Recognition of a PIN Domain by an Antibody Fv: A Case Study in Successive Mutation

The target was a PIN domain-containing protein from Candidatus Roizmanbacteria; many PIN domains are nucleases. The binder was an antibody Fv, a paired heavy and light variable domain.

Target sequence: MVILVDTNILIDYFRQKDKRLTVFNKTFNGNSNRSAAICLTTVSELWSGNSMEDKNNRALTEQFLSSIRIVKNNIETAKITGELMREKKDGISFQDAEIAACALYHKLPLLTLNQKDFRKIKGIKLLPI
Starting heavy and light chains: VH: QVQLQESGAELVRPGASVKLSCKASGYKFTGLDINWVKQRPGQGLEWIGNIDAEDGSTNYNQKFKDKATLTVDKSSNTAYIQLSSPTSEDSAVYYCTRSNTIHSYWGQGTTLTVSA VL: DIQLTQSPALMSASPGEKVTMTCSASSSLDDVYWYQQKPRSSPKPWIYLTSNLASGVPARFSGSGSGTSYSLTISSMEAEDAATYYCQQEDSTPYTFGGGTKLELK

Residues are numbered sequentially along each chain, not by an antibody scheme. Both the structures and the effects of the sequence changes were inferred by computation; none was measured.

The modelled site combined strand residues M1, R34, R69 and I70 with helix residues L65, S66 and S67 and loop residues N33, I68 and K72. It therefore offered positive charge, small nonpolar patches and exposed backbone polar groups. In the starting design, heavy D33 formed a salt bridge with target R69, and light D91 formed one with target K72. The third heavy loop (CDR-H3) lay along target residues 65 to 70, with heavy N100 bonding to the backbone there. Each mutant below was compared with the incumbent, the best design up to that point.

1. With heavy G31F, binding was predicted to improve by a large margin, and the change was carried forward. Residue 31 lies in the first heavy loop (CDR-H1). Glycine had offered only a backbone hydrogen bond to target R69. Phenylalanine kept that bond and packed against target F28, S35 and A36. The likely benefit was new nonpolar and aromatic contact where there had been no side chain.

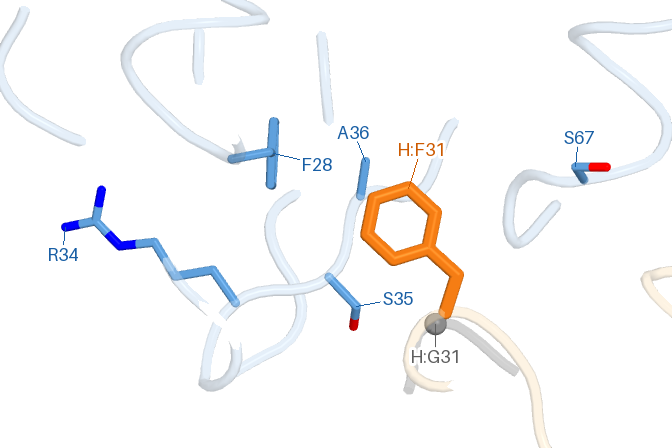
Heavy G31F in close-up, with the old side chain gray, the new one orange and target residues F28, R34, S35, A36 and S67 blue. The close-ups each come from a single predicted structure, whose polar contacts are dashed; only those that persist from model to model count as bonds in the text.

2. Computed for heavy Y27K: much weaker binding to the target. The change was dropped. Y27, also in CDR-H1, had rested its aromatic ring against target S67. The lysine mutant gave no reliable pose, so its contacts could not be read. Replacing an aromatic ring with a flexible, charged chain probably removed useful packing.

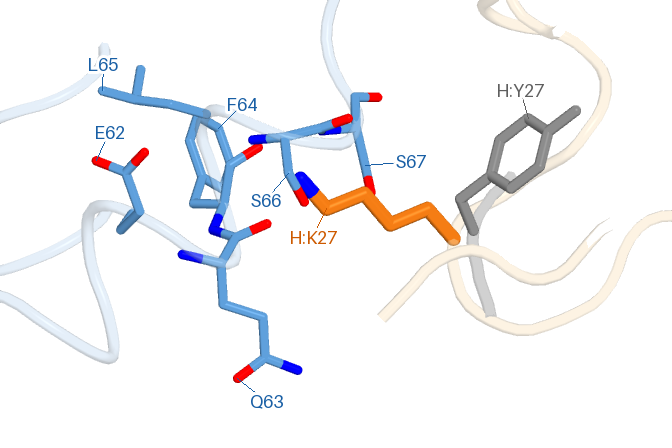
Heavy Y27K laid onto the earlier design's pose, near target residues E62 to S67.

3. Heavy E54G left the binder's predicted hold on the target far tighter than the incumbent's, and glycine was kept. In the second heavy loop (CDR-H2), the E54 side chain had bonded to the backbone of target M1 and packed on target N33. G54 made only slight contact with target S32 and N33. Around it, however, heavy D52 gained a salt bridge with target R69, heavy D55 bonded to the M1 backbone, and heavy K74 bonded to S32. Some CDR-H3 contacts with E62, L65 and I70 were lost. Removing a bulky acidic side chain may have let its neighbors engage more favorably.

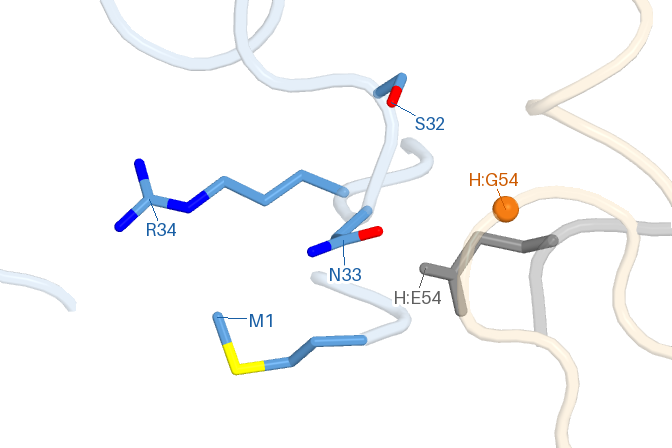
Heavy E54G beside target residues M1, S32, N33 and R34.

4. With light S92N, the mutant likely ranked alongside the incumbent as a binder, and the incumbent was retained. Residue 92 sits in the third light loop (CDR-L3), but neither serine nor asparagine held a lasting contact with the target. Exchanging one uncharged polar side chain for another away from the contacts would be expected to matter little.

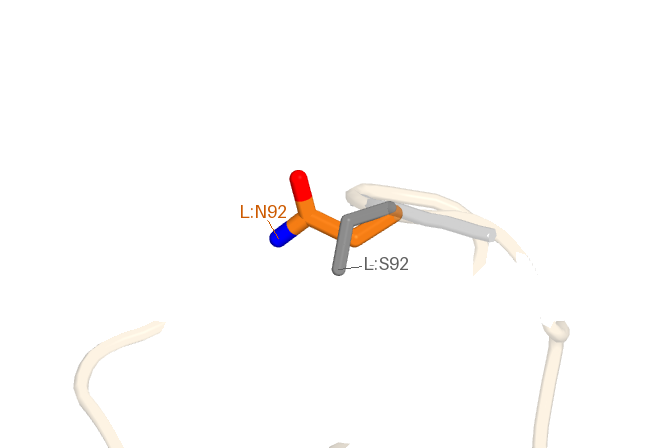
Light S92N in close-up, with no target residue near enough to be drawn.

5. Heavy F31N together with heavy D52G was predicted to reduce target engagement greatly relative to the incumbent. Neither change was kept. F31 had packed on target F24, F28, S35 and A36, while D52 had paired with target R69. N31 instead bonded to the S67 backbone, and G52 made no steady contact. Heavy K28 gained a bond to the F28 backbone, but D55 lost its bond to M1. The pair removed both an aromatic surface and a negative charge, so the loss could not be assigned to either change alone.

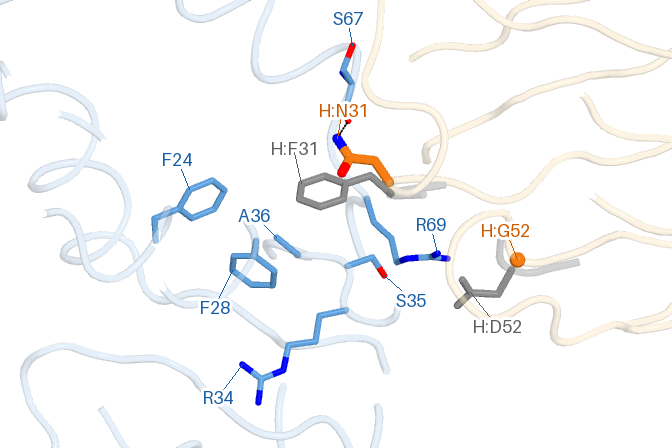
Heavy F31N and D52G near target residues F24, F28, R34, S35, A36, S67 and R69.

6. Heavy Y105F was computed against the incumbent, and the outcome was flat for binding. Tyrosine stayed in the incumbent. At this CDR-H3 position, both side chains only grazed target S66. The two differ by one hydroxyl group, which apparently did little for binding here.

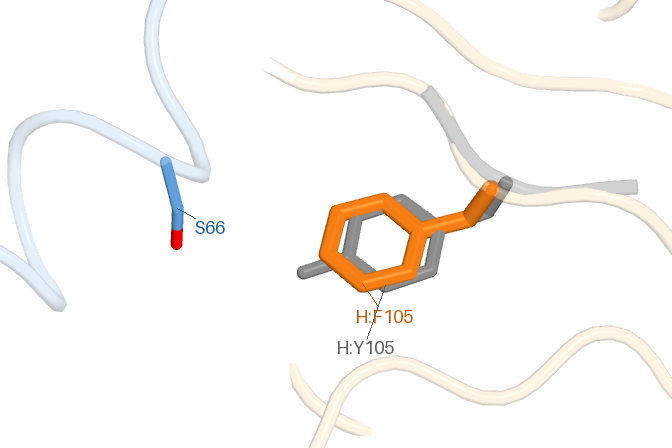
Heavy Y105F beside target residue S66.

7. With heavy F31W and light D30A, binding was predicted to weaken greatly, and both changes were discarded. W31 still packed on target F24, F28, S35 and A36, and it also reached I68. It exchanged the backbone bond to R69 for a side-chain bond to the R34 backbone. In the first light loop (CDR-L1), D30 had bonded to target N74, whereas A30 only skimmed N73. Heavy D55 and K74 also lost their bonds to M1 and to S32 and N33. Larger aromatic contact evidently did not offset the combined losses, though the share of each change is unknown.

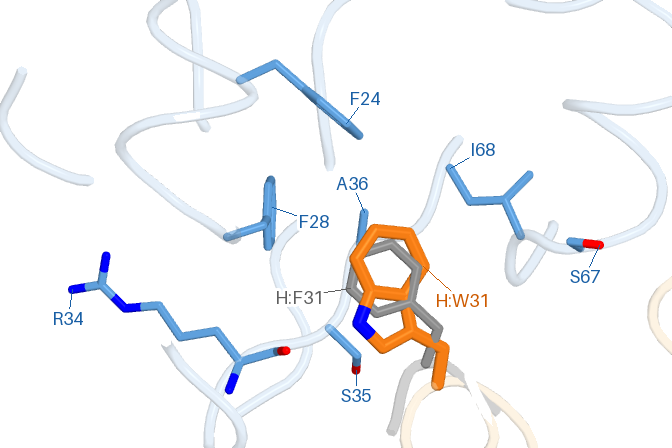
Heavy F31W, from the mutant that also carried light D30A, near target residues F24, F28, R34, S35, A36, S67 and I68.

8. Computed for heavy D52Y: weaker binding to the target. Aspartate was retained. In CDR-H2, D52 had formed a salt bridge with target R69; Y52 packed on S35 instead. F31 gained a backbone bond to S35, while D55 lost its bond to M1. An uncharged tyrosine could not replace the attraction between aspartate and arginine, which probably contributed to the loss.

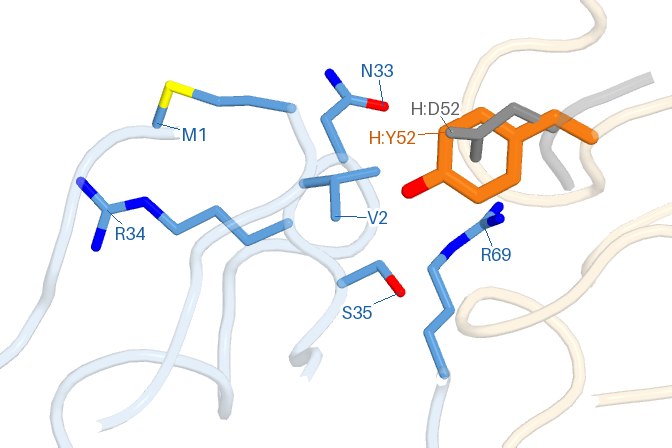
Heavy D52Y near target residues M1, V2, N33, R34, S35 and R69.

9. Heavy F31W with light D91S left the binder's predicted hold on the target looser than the incumbent's, and neither change was adopted. W31 made the same contacts as in the seventh mutant, with the same losses at D55 and K74. In CDR-L3, serine gave up D91's salt bridge with target K72, as expected for an uncharged side chain. The predicted loss was smaller than when tryptophan was paired with light D30A. Because tryptophan was never tried alone, its own effect remains unresolved.

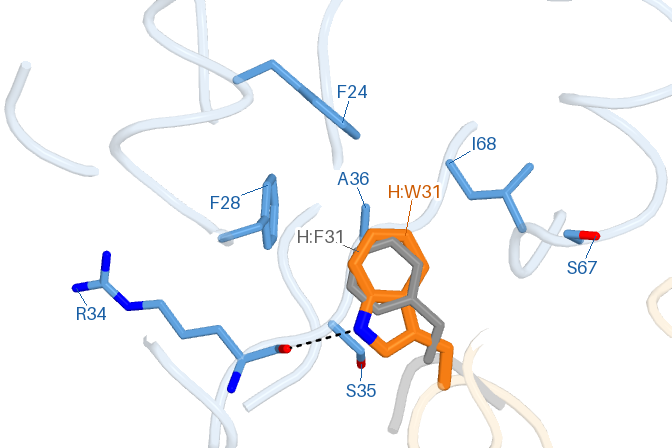
Heavy F31W, from the mutant that also carried light D91S, near target residues F24, F28, R34, S35, A36, S67 and I68.

10. With heavy N100I, the mutant likely ranked far below the incumbent as a binder, so asparagine stayed. In CDR-H3, the N100 side chain had bonded to the backbone of target L65 and I68. The isoleucine mutant had no dependable pose. Isoleucine's side chain cannot form hydrogen bonds, which offers a plausible reason for the loss.

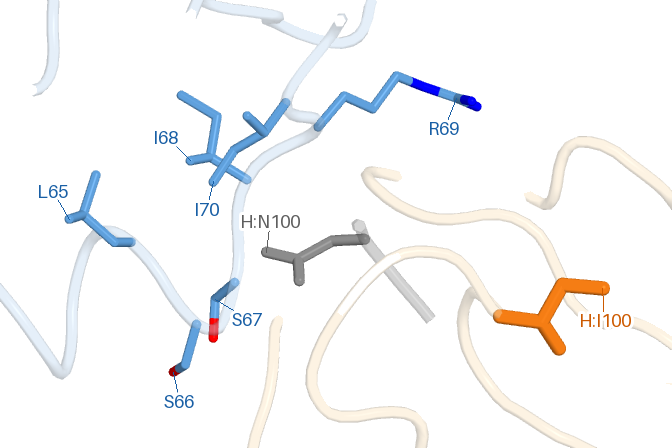
Heavy N100I laid onto the earlier design's pose, near target residues L65 to I70.

11. Heavy L32F together with heavy Y105T was predicted to reduce target engagement relative to the incumbent. Both changes were rejected. In CDR-H1, F32 kept L32's packing on target S67 and R69 and added I68. In CDR-H3, T105 lost the faint contact with S66. These contacts do not explain the result. Y105F had been neutral, but that does not show whether threonine, which lacks a ring, would be.

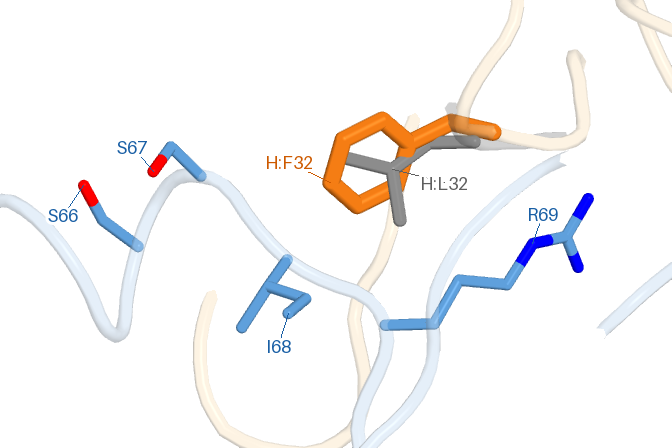
Heavy L32F, from the mutant that also carried heavy Y105T, near target residues S66, S67, I68 and R69.

12. Heavy G54N was computed against the incumbent, and the outcome was strongly negative for binding. Glycine was kept. N54 bonded to the backbone of target N33, and contacts to F28, E62 and I70 appeared elsewhere. Yet D52 lost its salt bridge with R69, D55 its bond to M1, and K74 its bond to S32. One new polar contact probably could not repay the loss of those charged side chains' interactions.

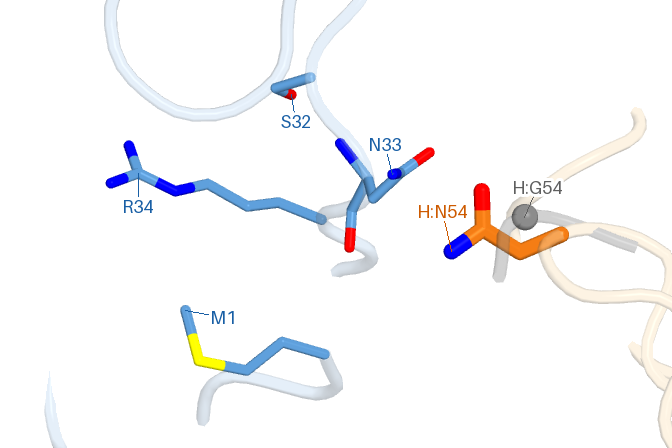
Heavy G54N beside target residues M1, S32, N33 and R34.

13. With heavy F31D, binding was predicted to weaken sharply, and phenylalanine remained. D31 kept the backbone bond to target R69 and some packing on S35, but lost contact with F24, F28 and A36. CDR-H3 gained packing on L65 and I70, while D55 and K74 lost their bonds. A small, charged side chain is a poor substitute for an aromatic one beside phenylalanines, the likeliest reason for the decline.

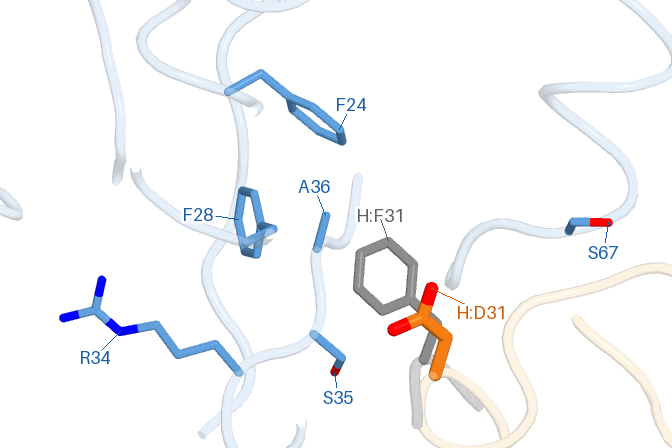
Heavy F31D near target residues F24, F28, R34, S35, A36 and S67.

14. Computed for heavy F31I with heavy D55W: much weaker binding to the target. Neither change was carried forward. The incumbent's F31 packed on the F24 and F28 patch, and D55 bonded to the M1 backbone. The mutant's pose was too uncertain to interpret. The pair removed an aromatic ring and a negative charge, but the effects cannot be separated.

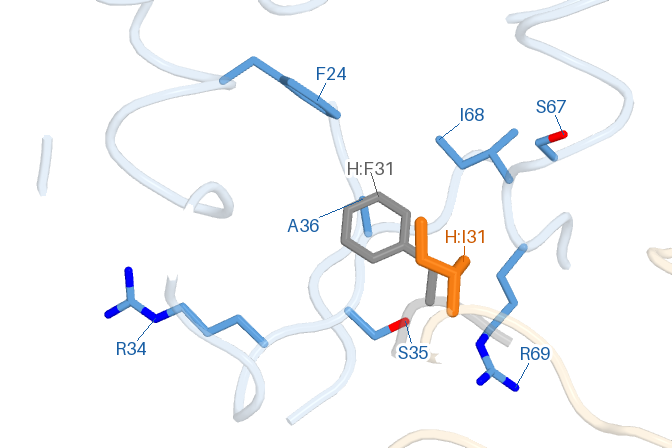
Heavy F31I, from the mutant that also carried heavy D55W, near target residues F24, R34, S35, A36, S67, I68 and R69.

15. Heavy H103T with light S92N left the binder's predicted hold on the target tighter than the incumbent's, and both changes were adopted. In CDR-H3, H103 had packed on target S66. T103 kept that packing and added a side-chain bond to the S66 backbone, while N100 also gained a bond there. Light N92 again made no steady contact. Since S92N alone had been neutral, the improvement probably came mainly from threonine, a small side chain that can still hydrogen bond.

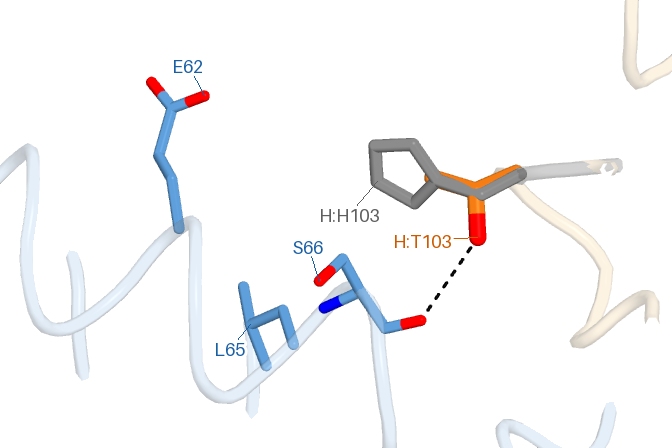
Heavy H103T beside target residues E62, L65 and S66.

This last mutant was the best design overall, and its binding was predicted to be far stronger than that of the start. It carried heavy G31F, E54G and H103T and light S92N.

Final heavy and light chains: VH: QVQLQESGAELVRPGASVKLSCKASGYKFTFLDINWVKQRPGQGLEWIGNIDAGDGSTNYNQKFKDKATLTVDKSSNTAYIQLSSPTSEDSAVYYCTRSNTITSYWGQGTTLTVSA VL: DIQLTQSPALMSASPGEKVTMTCSASSSLDDVYWYQQKPRSSPKPWIYLTSNLASGVPARFSGSGSGTSYSLTISSMEAEDAATYYCQQEDNTPYTFGGGTKLELK

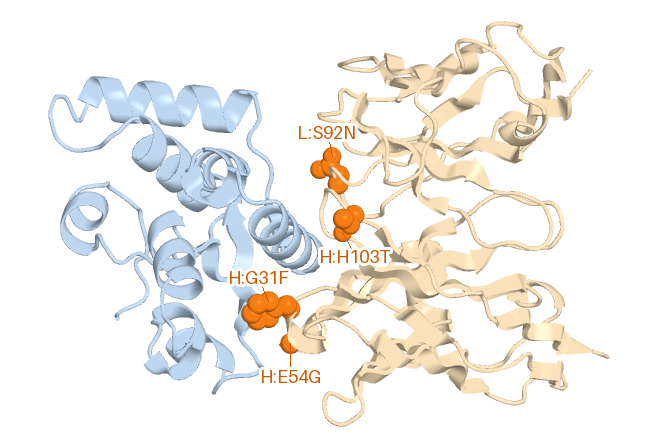
The whole final complex, with the target pale blue, the binder pale orange and the side chains changed from the start shown as orange spheres.

What the predictions favored was a binder that matched each part of this surface with a different chemistry. Heavy position 31 called for phenylalanine against target F24, F28, S35 and A36. Glycine and aspartate were each predicted to be much worse; asparagine, tryptophan and isoleucine also lost, but only alongside other changes. Near target R69, acidic side chains suited heavy 33 and 52, although D33 was never varied. Heavy 54 favored glycine over both glutamate and asparagine, apparently leaving D52, D55 and K74 better placed.

In CDR-H3, N100 was best kept polar to meet the target backbone, and a small hydroxyl-bearing threonine at 103 probably suited S66. Light D31 and D91 both paired with target K72 in the final model, which argues for keeping negative charge there, though D91 was tested only alongside F31W. Light 92 was indifferent to serine or asparagine, as was heavy 105 to tyrosine or phenylalanine. The changes to avoid were lysine at heavy 27, isoleucine at heavy 100, and any substitution that gains one contact by disturbing the charged contacts around R69 and M1.